Mutating a nanobody against a putative excise protein

The target is a putative excise from a viral metagenome, possibly a single domain of it: MGTDRKNWKIIKASSERNLKLFQVAECIGMTAPTFNRSINGKRPFTIDEKRSLSKLFRIPQKKLFAADNENE

The starting nanobody binder, numbered sequentially along its chain: QVQLQESGGGLVQAGGSLRLSCAASGIIEDGNTVAWYRQTPGKQRERIAIINDESYIKYVDSVKGRFTISRDDAKNTMYLQMNSLIPEDTAVYYCNLPAWVGNRLEFFWGRGTQVTVSS

Predicted complex (target, then binder):
Amino acid sequence: MGTDRKNWKIIKASSERNLKLFQVAECIGMTAPTFNRSINGKRPFTIDEKRSLSKLFRIPQKKLFAADNENE
Amino acid sequence: QVQLQESGGGLVQAGGSLRLSCAASGIIEDGNTVAWYRQTPGKQRERIAIINDESYIKYVDSVKGRFTISRDDAKNTMYLQMNSLIPEDTAVYYCNLPAWVGNRLEFFWGRGTQVTVSS
């Protein structure tokens, strides 16, 4: 179920930094439609995409992509 | 503060090759991508290649297999090797570095270098 839900931590991180989601996609080399599918839980982020988002936001990958029991 | 300077553009025949360089005057830090864009008159700039580190490299389809992005952190320089050039590759090529200034992501651009591919 976590992969089928919106990635609220990424949306929050983007909002806190005054970034639109299409700008985030551009910075990590994704098209906006593909990025939006991943944000909405329709397509999982790849390992490399997760790492790039972690580097972009300066948030550890485990924290940024935590599910309920993984957000330590 | 980062300043970026592109070089290596010019006039080349179709089928030819060019190597573009982007020298940064500041330190390129971990955590952000370095990118090449291009722009033709009347169109928006198009991102054509990015590199985060040696294992995260992306290209748009129109240049995949023909262009190779790379970086040399010791020289603080990014490169774009362009092979099998076609007239549609004619554009001003820009390097780009998104970097944090406080809590705001800023996009630093070079001045651009002209690439002209003749048929």
């Amino acid at each position: 179920m976590g992969t089928d839900r919106k990635n609220w931590k990424i949306i929050k991180a983007s909002s806190e930094r005054n970034l639109k989601l299409f700008q985030v996609a551009e910075c990590i080399g994704m098209t906006a439609p593909t990025f939006n599918r991943s944000i909405n839980g329709k397509r999982p982020f790849t390992i490399d995409e997760k790492r790039s988002l972690s580097k972009l936001f300066r948030i550890p990958q485990k924290k940024l992509f935590a599910a309920d029991n993984e957000n330590e | 503060q980062v300043q970026l300077q592109e070089s290596g553009g010019g006039l080349v025949q179709a089928g030819g090759s060019l190597r573009l360089s982007c020298a940064a005057s500041g330190i390129i830090e971990d955590g952000n991508t370095v990118a090449w864009y291009r722009q033709t008159p009347g169109k928006q700039r198009e991102r054509i290649a990015i590199i985060n580190d040696e294992s995260y490299i992306k290209y748009v389809d129109s240049v995949k297999g023909r262009f190779t992005i790379s970086r040399d952190d010791a020289k603080n320089t990014m490169y774009l090797q362009m092979n099998s050039l076609i007239p549609e590759d004619t554009a001003v090529y820009y390097c780009n570095l998104p970097a944090w200034v406080g809590n705001r992501l800023e996009f630093f651009w070079g001045r651009g270098t002209q690439v002209t591919v003749s048929s």

Every structure and binding effect described here is a computed prediction, and none is an experimental measurement.

Round 1. The starting binder is the first baseline, and its contacts are unknown because the model cannot place it reliably on the target. Would G31→Y in CDR1, Y56→W in CDR2 and W100→Q in CDR3 together mature its affinity? Result: No, they erode predicted affinity. The mutant has no reliable placement either, so the comparison is tentative and no contact explains it.

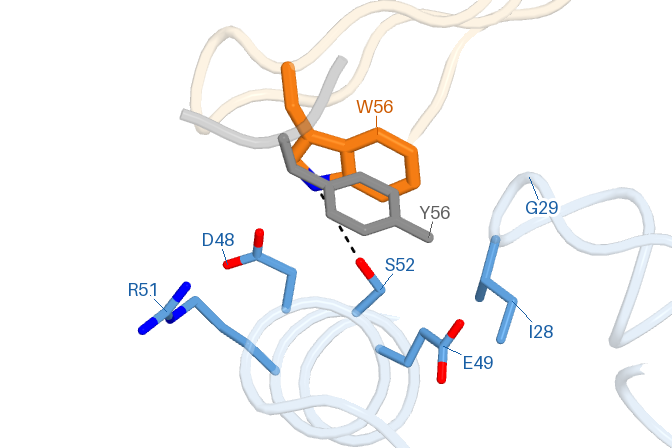
Binder mutation Y56→W is shown with target I28, G29, D48, E49, R51 and S52, with the old side chain gray, the new one orange and target residues blue. These views use one predicted model apiece and draw its polar contacts as dashes; some don't hold up in repeat predictions, and the text doesn't count them.

Round 2. The starting binder now receives T33→I in CDR1, S55→R in CDR2 and R104→F in CDR3, all at positions with no established partners. What is their effect on affinity? Result: Predicted affinity decreases. The binding mode is still unresolved, so the loss cannot be traced to the added hydrophobic groups or the relocated positive charge.

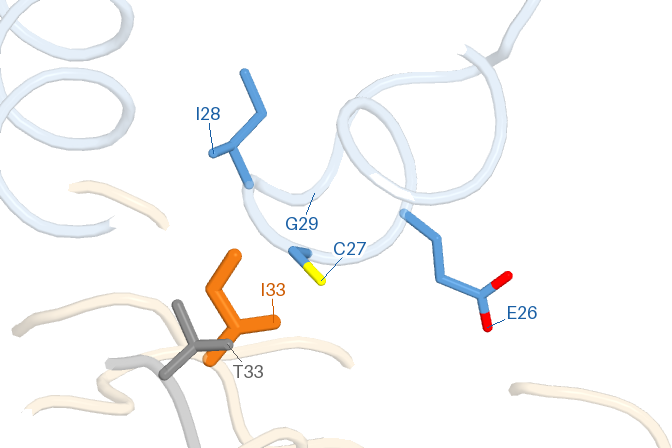
Binder mutation T33→I is shown with target E26, C27, I28 and G29.

Round 3. In the binder's CDR2, N52→S shortens a polar side chain and Y56→W enlarges an aromatic one. Neither original residue has known contacts. Does the pair strengthen, weaken or preserve binding? Result: It weakens binding, by this estimate. Again there is no trustworthy pose from which to read a cause.

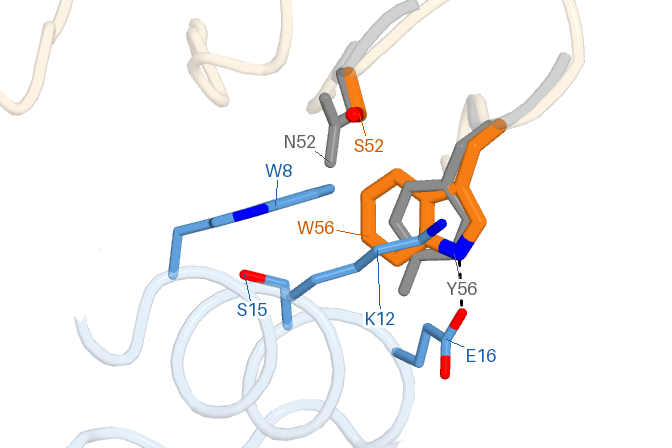
Binder mutations Y56→W and N52→S are shown with target W8, K12, S15 and E16, with the old binder laid onto the new pose.

Round 4. In the binder's CDR1, still without defined contacts, G31→Y adds a ring and T33→V exchanges a hydroxyl for a methyl group. How do they rate as modifications? Result: Most likely harmful to predicted binding. The complex remains uncertain and neither mutation can be singled out. The starting sequence stays the baseline.

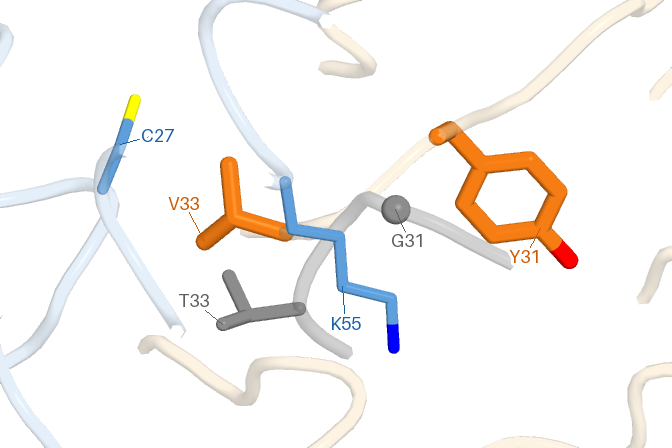
Binder mutations T33→V and G31→Y are shown with target C27 and K55.

Round 5. W100→Y puts a smaller ring bearing a hydroxyl into the binder's CDR3, where the tryptophan has no established contacts. Can this mutant be ordered without expecting a loss of binding? Result: Yes, binding is predicted to improve, and it becomes the baseline. The model now places the binder with confidence. Y100 lies against target R17 and R58, and hydrogen-bonds to target R17 and the backbone of target L56. Tyrosine probably suits this spot because its ring can rest against arginines while its hydroxyl reaches polar partners.

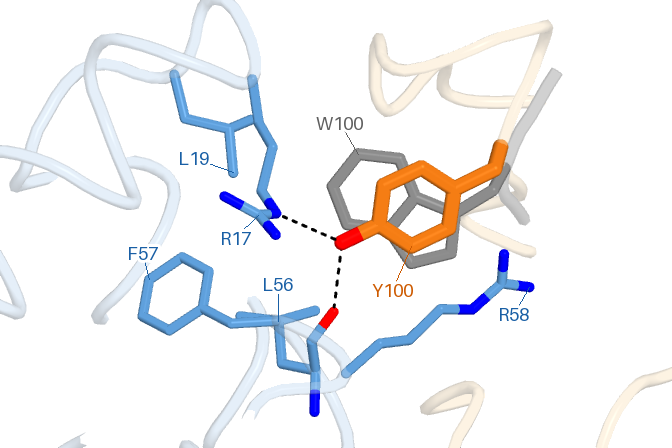
Binder mutation W100→Y is shown with target R17, L19, L56, F57 and R58.

Round 6. Binder N52 only grazes target S52 and K55, while binder D53 forms a salt bridge with that lysine. Would N52→T with D53→G make the binder behave differently from the baseline? Result: Yes, it is predicted to bind more weakly, and the pair is dropped. The pose becomes uncertain again. Removing the salt bridge may cost this baseline an anchor, though the two mutations are not separated here.

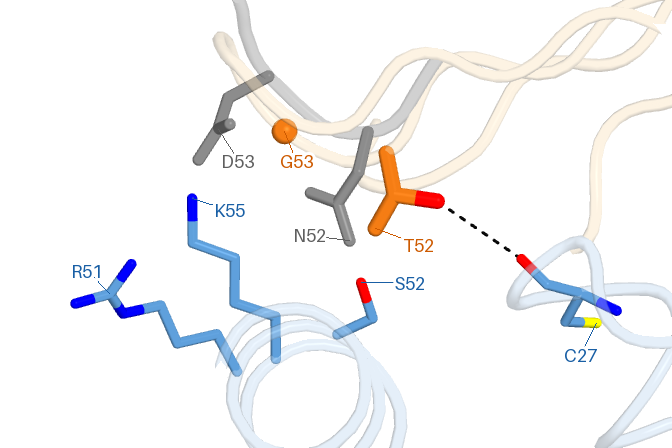
Binder mutations N52→T and D53→G are shown with target C27, R51, S52 and K55.

Round 7. Binder N52 brushes target S52 and K55, and binder R104 in CDR3 rests on target N18. Would N52→T with R104→Y count as affinity maturation? Result: No, predicted affinity stays about flat, and the baseline stands. T52 makes the same faint contacts, while Y104 keeps target N18 and also reaches target R17, without evident benefit. Since threonine is tolerated here, D53→G looks the likelier cause of the loss in round 6.

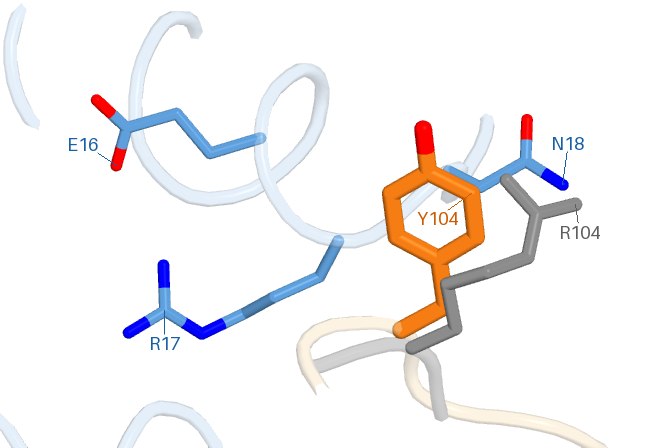
Binder mutation R104→Y is shown with target E16, R17 and N18.

Round 8. Binder T33 in CDR1 and P98 in CDR3 both sit against target C27, and T33 also hydrogen-bonds to its backbone. What do T33→V and P98→V do to affinity? Result: Predicted affinity increases greatly, and both mutations enter the baseline. The two valines pack against target C27, and the threonine's hydrogen bond is gone. Elsewhere, binder D30 gains a salt bridge to target K55, binder Y100 a hydrogen bond to the backbone of target F57, and binder L105 packing against target R17. Compact nonpolar groups plausibly suit the cysteine, and replacing proline may let CDR3 settle more closely. The credit belongs to the pair, as neither is tested alone.

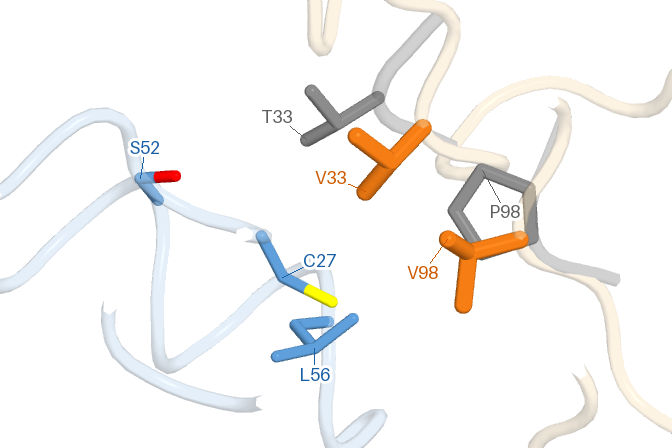
Binder mutations T33→V and P98→V are shown with target C27, S52 and L56.

Round 9. In this baseline's CDR2, N52 hydrogen-bonds to target S52, D53 packs and forms a salt bridge with target K55, and E54 has no lasting contact. Do N52→T, D53→G and E54→G together strengthen, weaken or preserve binding? Result: They strengthen it, by this estimate, and all three are carried forward. Binder T52 keeps the hydrogen bond and adds packing against target I28 and S52. Binder G53 merely skims target K55, and G54 skims target R51, S52 and K55. Binder K58 gains a hydrogen bond to the backbone of target G29, while binder I50 and Y56 lose their contacts with target I28.

The glycines may let the loop bend so that the threonine fits snugly. Two of these mutations fared poorly in round 6, so their value seems to depend on E54→G, the new valines, or both.

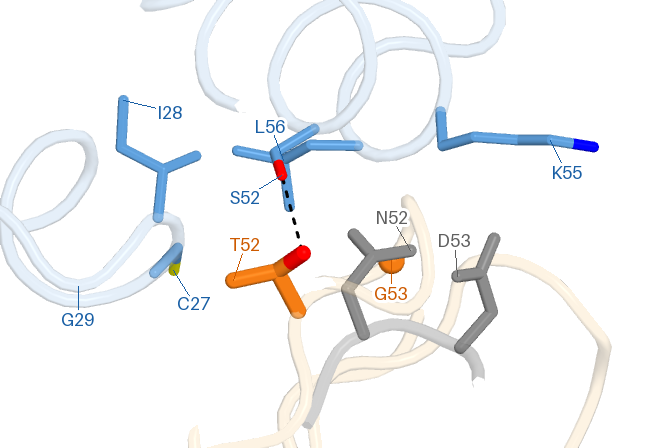
Binder mutations N52→T and D53→G are shown with target C27, I28, G29, S52, K55 and L56.

Round 10. Binder V33 contacts target C27, and binder Y56 leans on target D48. How does V33→F combined with Y56→G rate? Result: Most likely very harmful, with a large predicted loss, so the baseline is kept. F33 spreads across target C27, I28, S52 and L56, but G56 makes no stable contact and binder T52 stops packing against target S52. The phenylalanine may wedge into space that CDR2 needs, or removing the tyrosine may loosen that loop. Touching more residues need not mean fitting better.

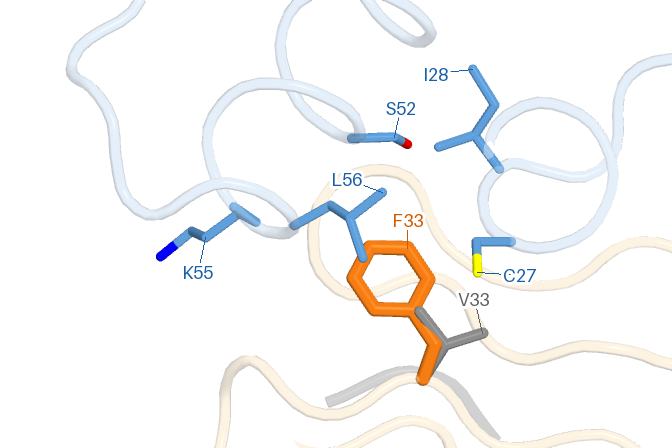
Binder mutation V33→F is shown with target C27, I28, S52, K55 and L56.

Round 11. Binder G54 lightly touches target R51, S52 and K55. Binder L105 packs against target R17, L19 and L56, and shares a backbone-to-backbone hydrogen bond with R17. Is binding expected to survive G54→S with L105→I undiminished? Result: No, predicted binding drops, and neither is kept. I105 reproduces the leucine's contacts, and binder F107 gains contact with target L19. Binder S54 packs against target R51 and hydrogen-bonds to target S52, but binder T52 loses its packing on that serine. Disturbance of CDR2 is the more plausible cause, though it is not isolated.

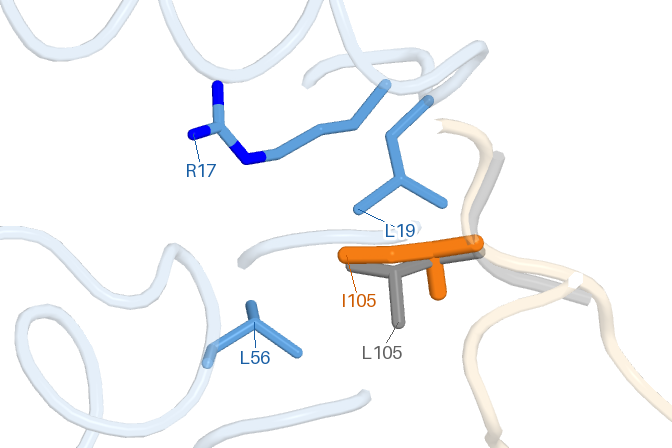
Binder mutation L105→I is shown with target R17, L19 and L56.

Round 12. Binder G53 has only a glancing contact with target K55. Would G53→N alone change how it binds? Result: Yes, it is predicted to bind far more weakly, so glycine stays. N53 presses against target K55 and L56, and binder D30 loses its salt bridge to K55. Aspartate occupied position 53 in earlier baselines, but the remodelled loop may have little room for a side chain, or may need a backbone shape that glycine adopts most easily.

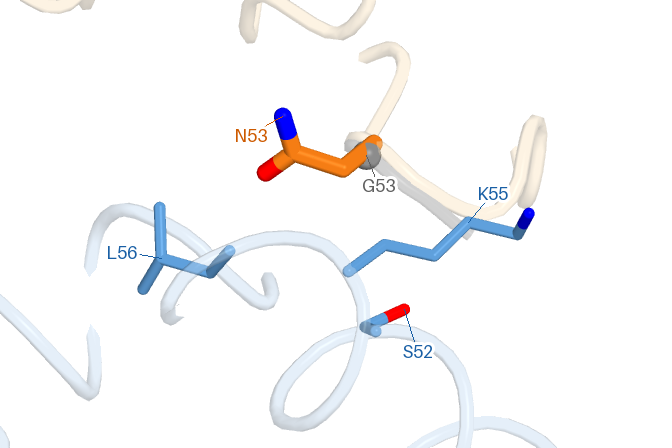
Binder mutation G53→N is shown with target S52, K55 and L56.

Round 13. Binder D30 forms a salt bridge with target K55, Y56 rests on target D48, and L105 contacts target R17, L19 and L56. Would D30→E, Y56→T and L105→I together mature affinity? Result: No, predicted affinity is roughly unchanged, and the baseline stands. E30 only brushes target K55, and T56 only brushes target D48 and S52. I105 again keeps the packing and backbone hydrogen bond. Unless effects cancel, isoleucine is acceptable there and position 56 does not require a ring, which points toward G54→S in round 11 and V33→F in round 10 without proving either responsible.

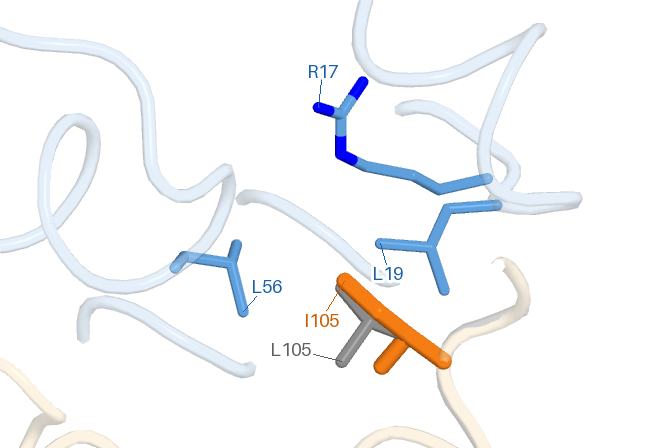
Binder mutation L105→I is shown with target R17, L19 and L56.

Round 14. D30→E on its own lengthens the binder's acidic side chain that pairs with target K55. What is the effect on affinity? Result: None is discernible in the prediction, so D30 remains. E30 makes no persistent contact with the target, which suggests that this salt bridge contributes little. Its loss is therefore unlikely to account by itself for the large drop in round 12.

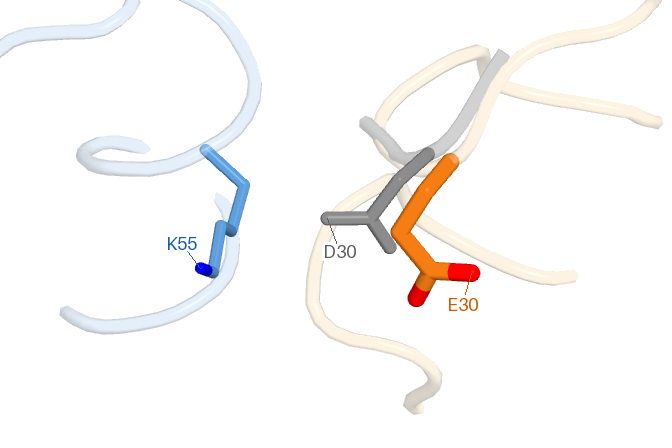
Binder mutation D30→E is shown with target K55.

Round 15. Y56→P replaces the binder's tyrosine that lies against target D48. Does it strengthen, weaken or preserve binding? Result: It weakens binding, by this estimate, and is not kept. P56 still packs against target D48. New hydrogen bonds join the binder's G54 backbone to target R51, binder S55 to target S52, and binder K58 to the backbone of target I28. Yet binder T52 loses its packing on target S52, as in rounds 10 and 11. Proline's constrained backbone probably reshapes CDR2 at a cost that the new bonds do not repay.

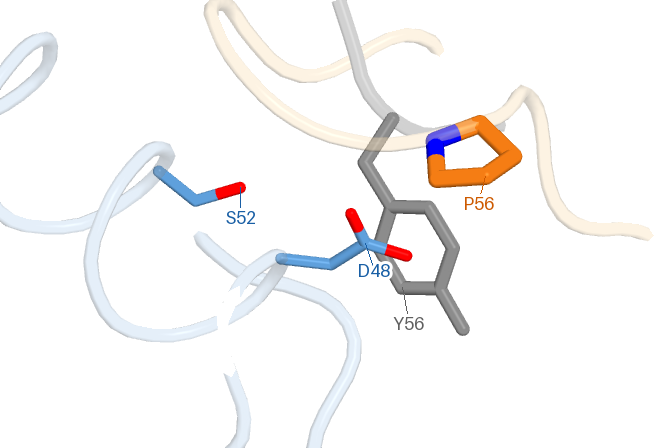
Binder mutation Y56→P is shown with target D48 and S52.

Round 16. Binder D30 pairs with target K55. Binder Y100 packs against target R17 and R58, and hydrogen-bonds to R17 and the backbone of target L56. How does D30→E with Y100→W rate? Result: Most likely harmful to predicted binding, so the baseline holds. E30 keeps the salt bridge this time. W100 lies against target R17, F57 and R58 but lacks the tyrosine's hydrogen bonds. Since D30→E alone is neutral, suspicion falls on the tryptophan.

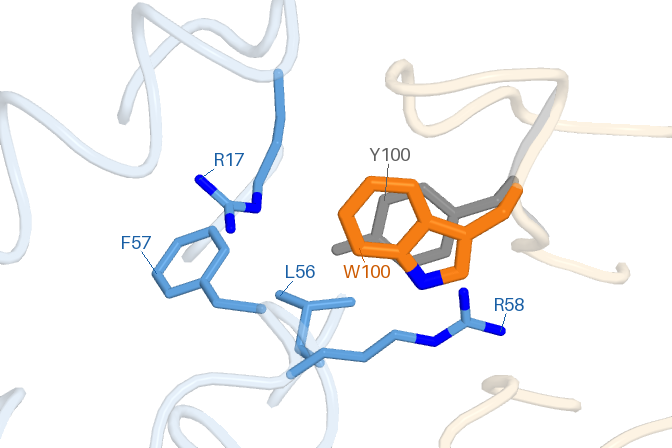
Binder mutation Y100→W is shown with target R17, L56, F57 and R58.

Round 17. Y100→W is made alone, replacing the binder's tyrosine that packs against target R17 and R58 and bonds to target R17 and L56. Can it be ordered without expecting weaker binding? Result: No, predicted binding drops, and tyrosine stays. W100 again packs against target R17, F57 and R58 without the hydrogen bonds. In agreement with round 5, a larger ring apparently cannot make up for the missing hydroxyl.

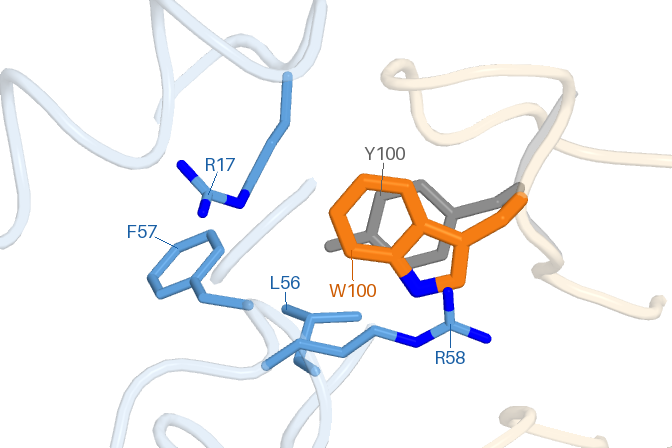
Binder mutation Y100→W is shown with target R17, L56, F57 and R58.

The best design overall is the baseline set in round 9, carrying T33→V, N52→T, D53→G, E54→G, P98→V and W100→Y. It has a confidently modelled interface and is predicted to bind far better than the start.

Its sequence: QVQLQESGGGLVQAGGSLRLSCAASGIIEDGNVVAWYRQTPGKQRERIAIITGGSYIKYVDSVKGRFTISRDDAKNTMYLQMNSLIPEDTAVYYCNLVAYVGNRLEFFWGRGTQVTVSS

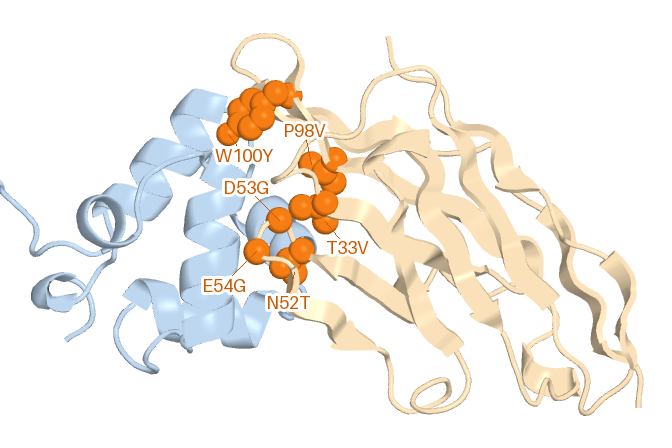
The whole final complex is shown with the target pale blue, the binder pale orange and the side chains that differ from the start as orange spheres.

Against this target, the predictions favor tyrosine at binder position 100, packing against target R17 and R58 and hydrogen-bonding to target R17 and the L56 backbone. They favor compact nonpolar side chains around target C27, supplied by binder V33 and V98 alongside I50 and F107. Leucine, or apparently isoleucine, at binder position 105 covers target R17, L19 and L56. In CDR2, they favor T52 seated against target I28 and S52, followed by two glycines, an arrangement that helps only as a set and is tested only with the valines in place.

Other modelled contacts are never tested by mutation: binder E29 forms a salt bridge with target R58, framework Y37 and R47 hydrogen-bond to target E26, and binder K58 bonds to the backbone of target G29. Binder position 30 accepts either acid, while positions 56 and 104 seem to tolerate threonine and tyrosine respectively.

The predictions disfavor tryptophan at binder position 100, asparagine at 53 and proline at 56. Less certainly, they disfavor phenylalanine at 33, serine at 54 and glycine at 56. Above all, they disfavor extra contacts that come at the expense of CDR2's close fit against target S52.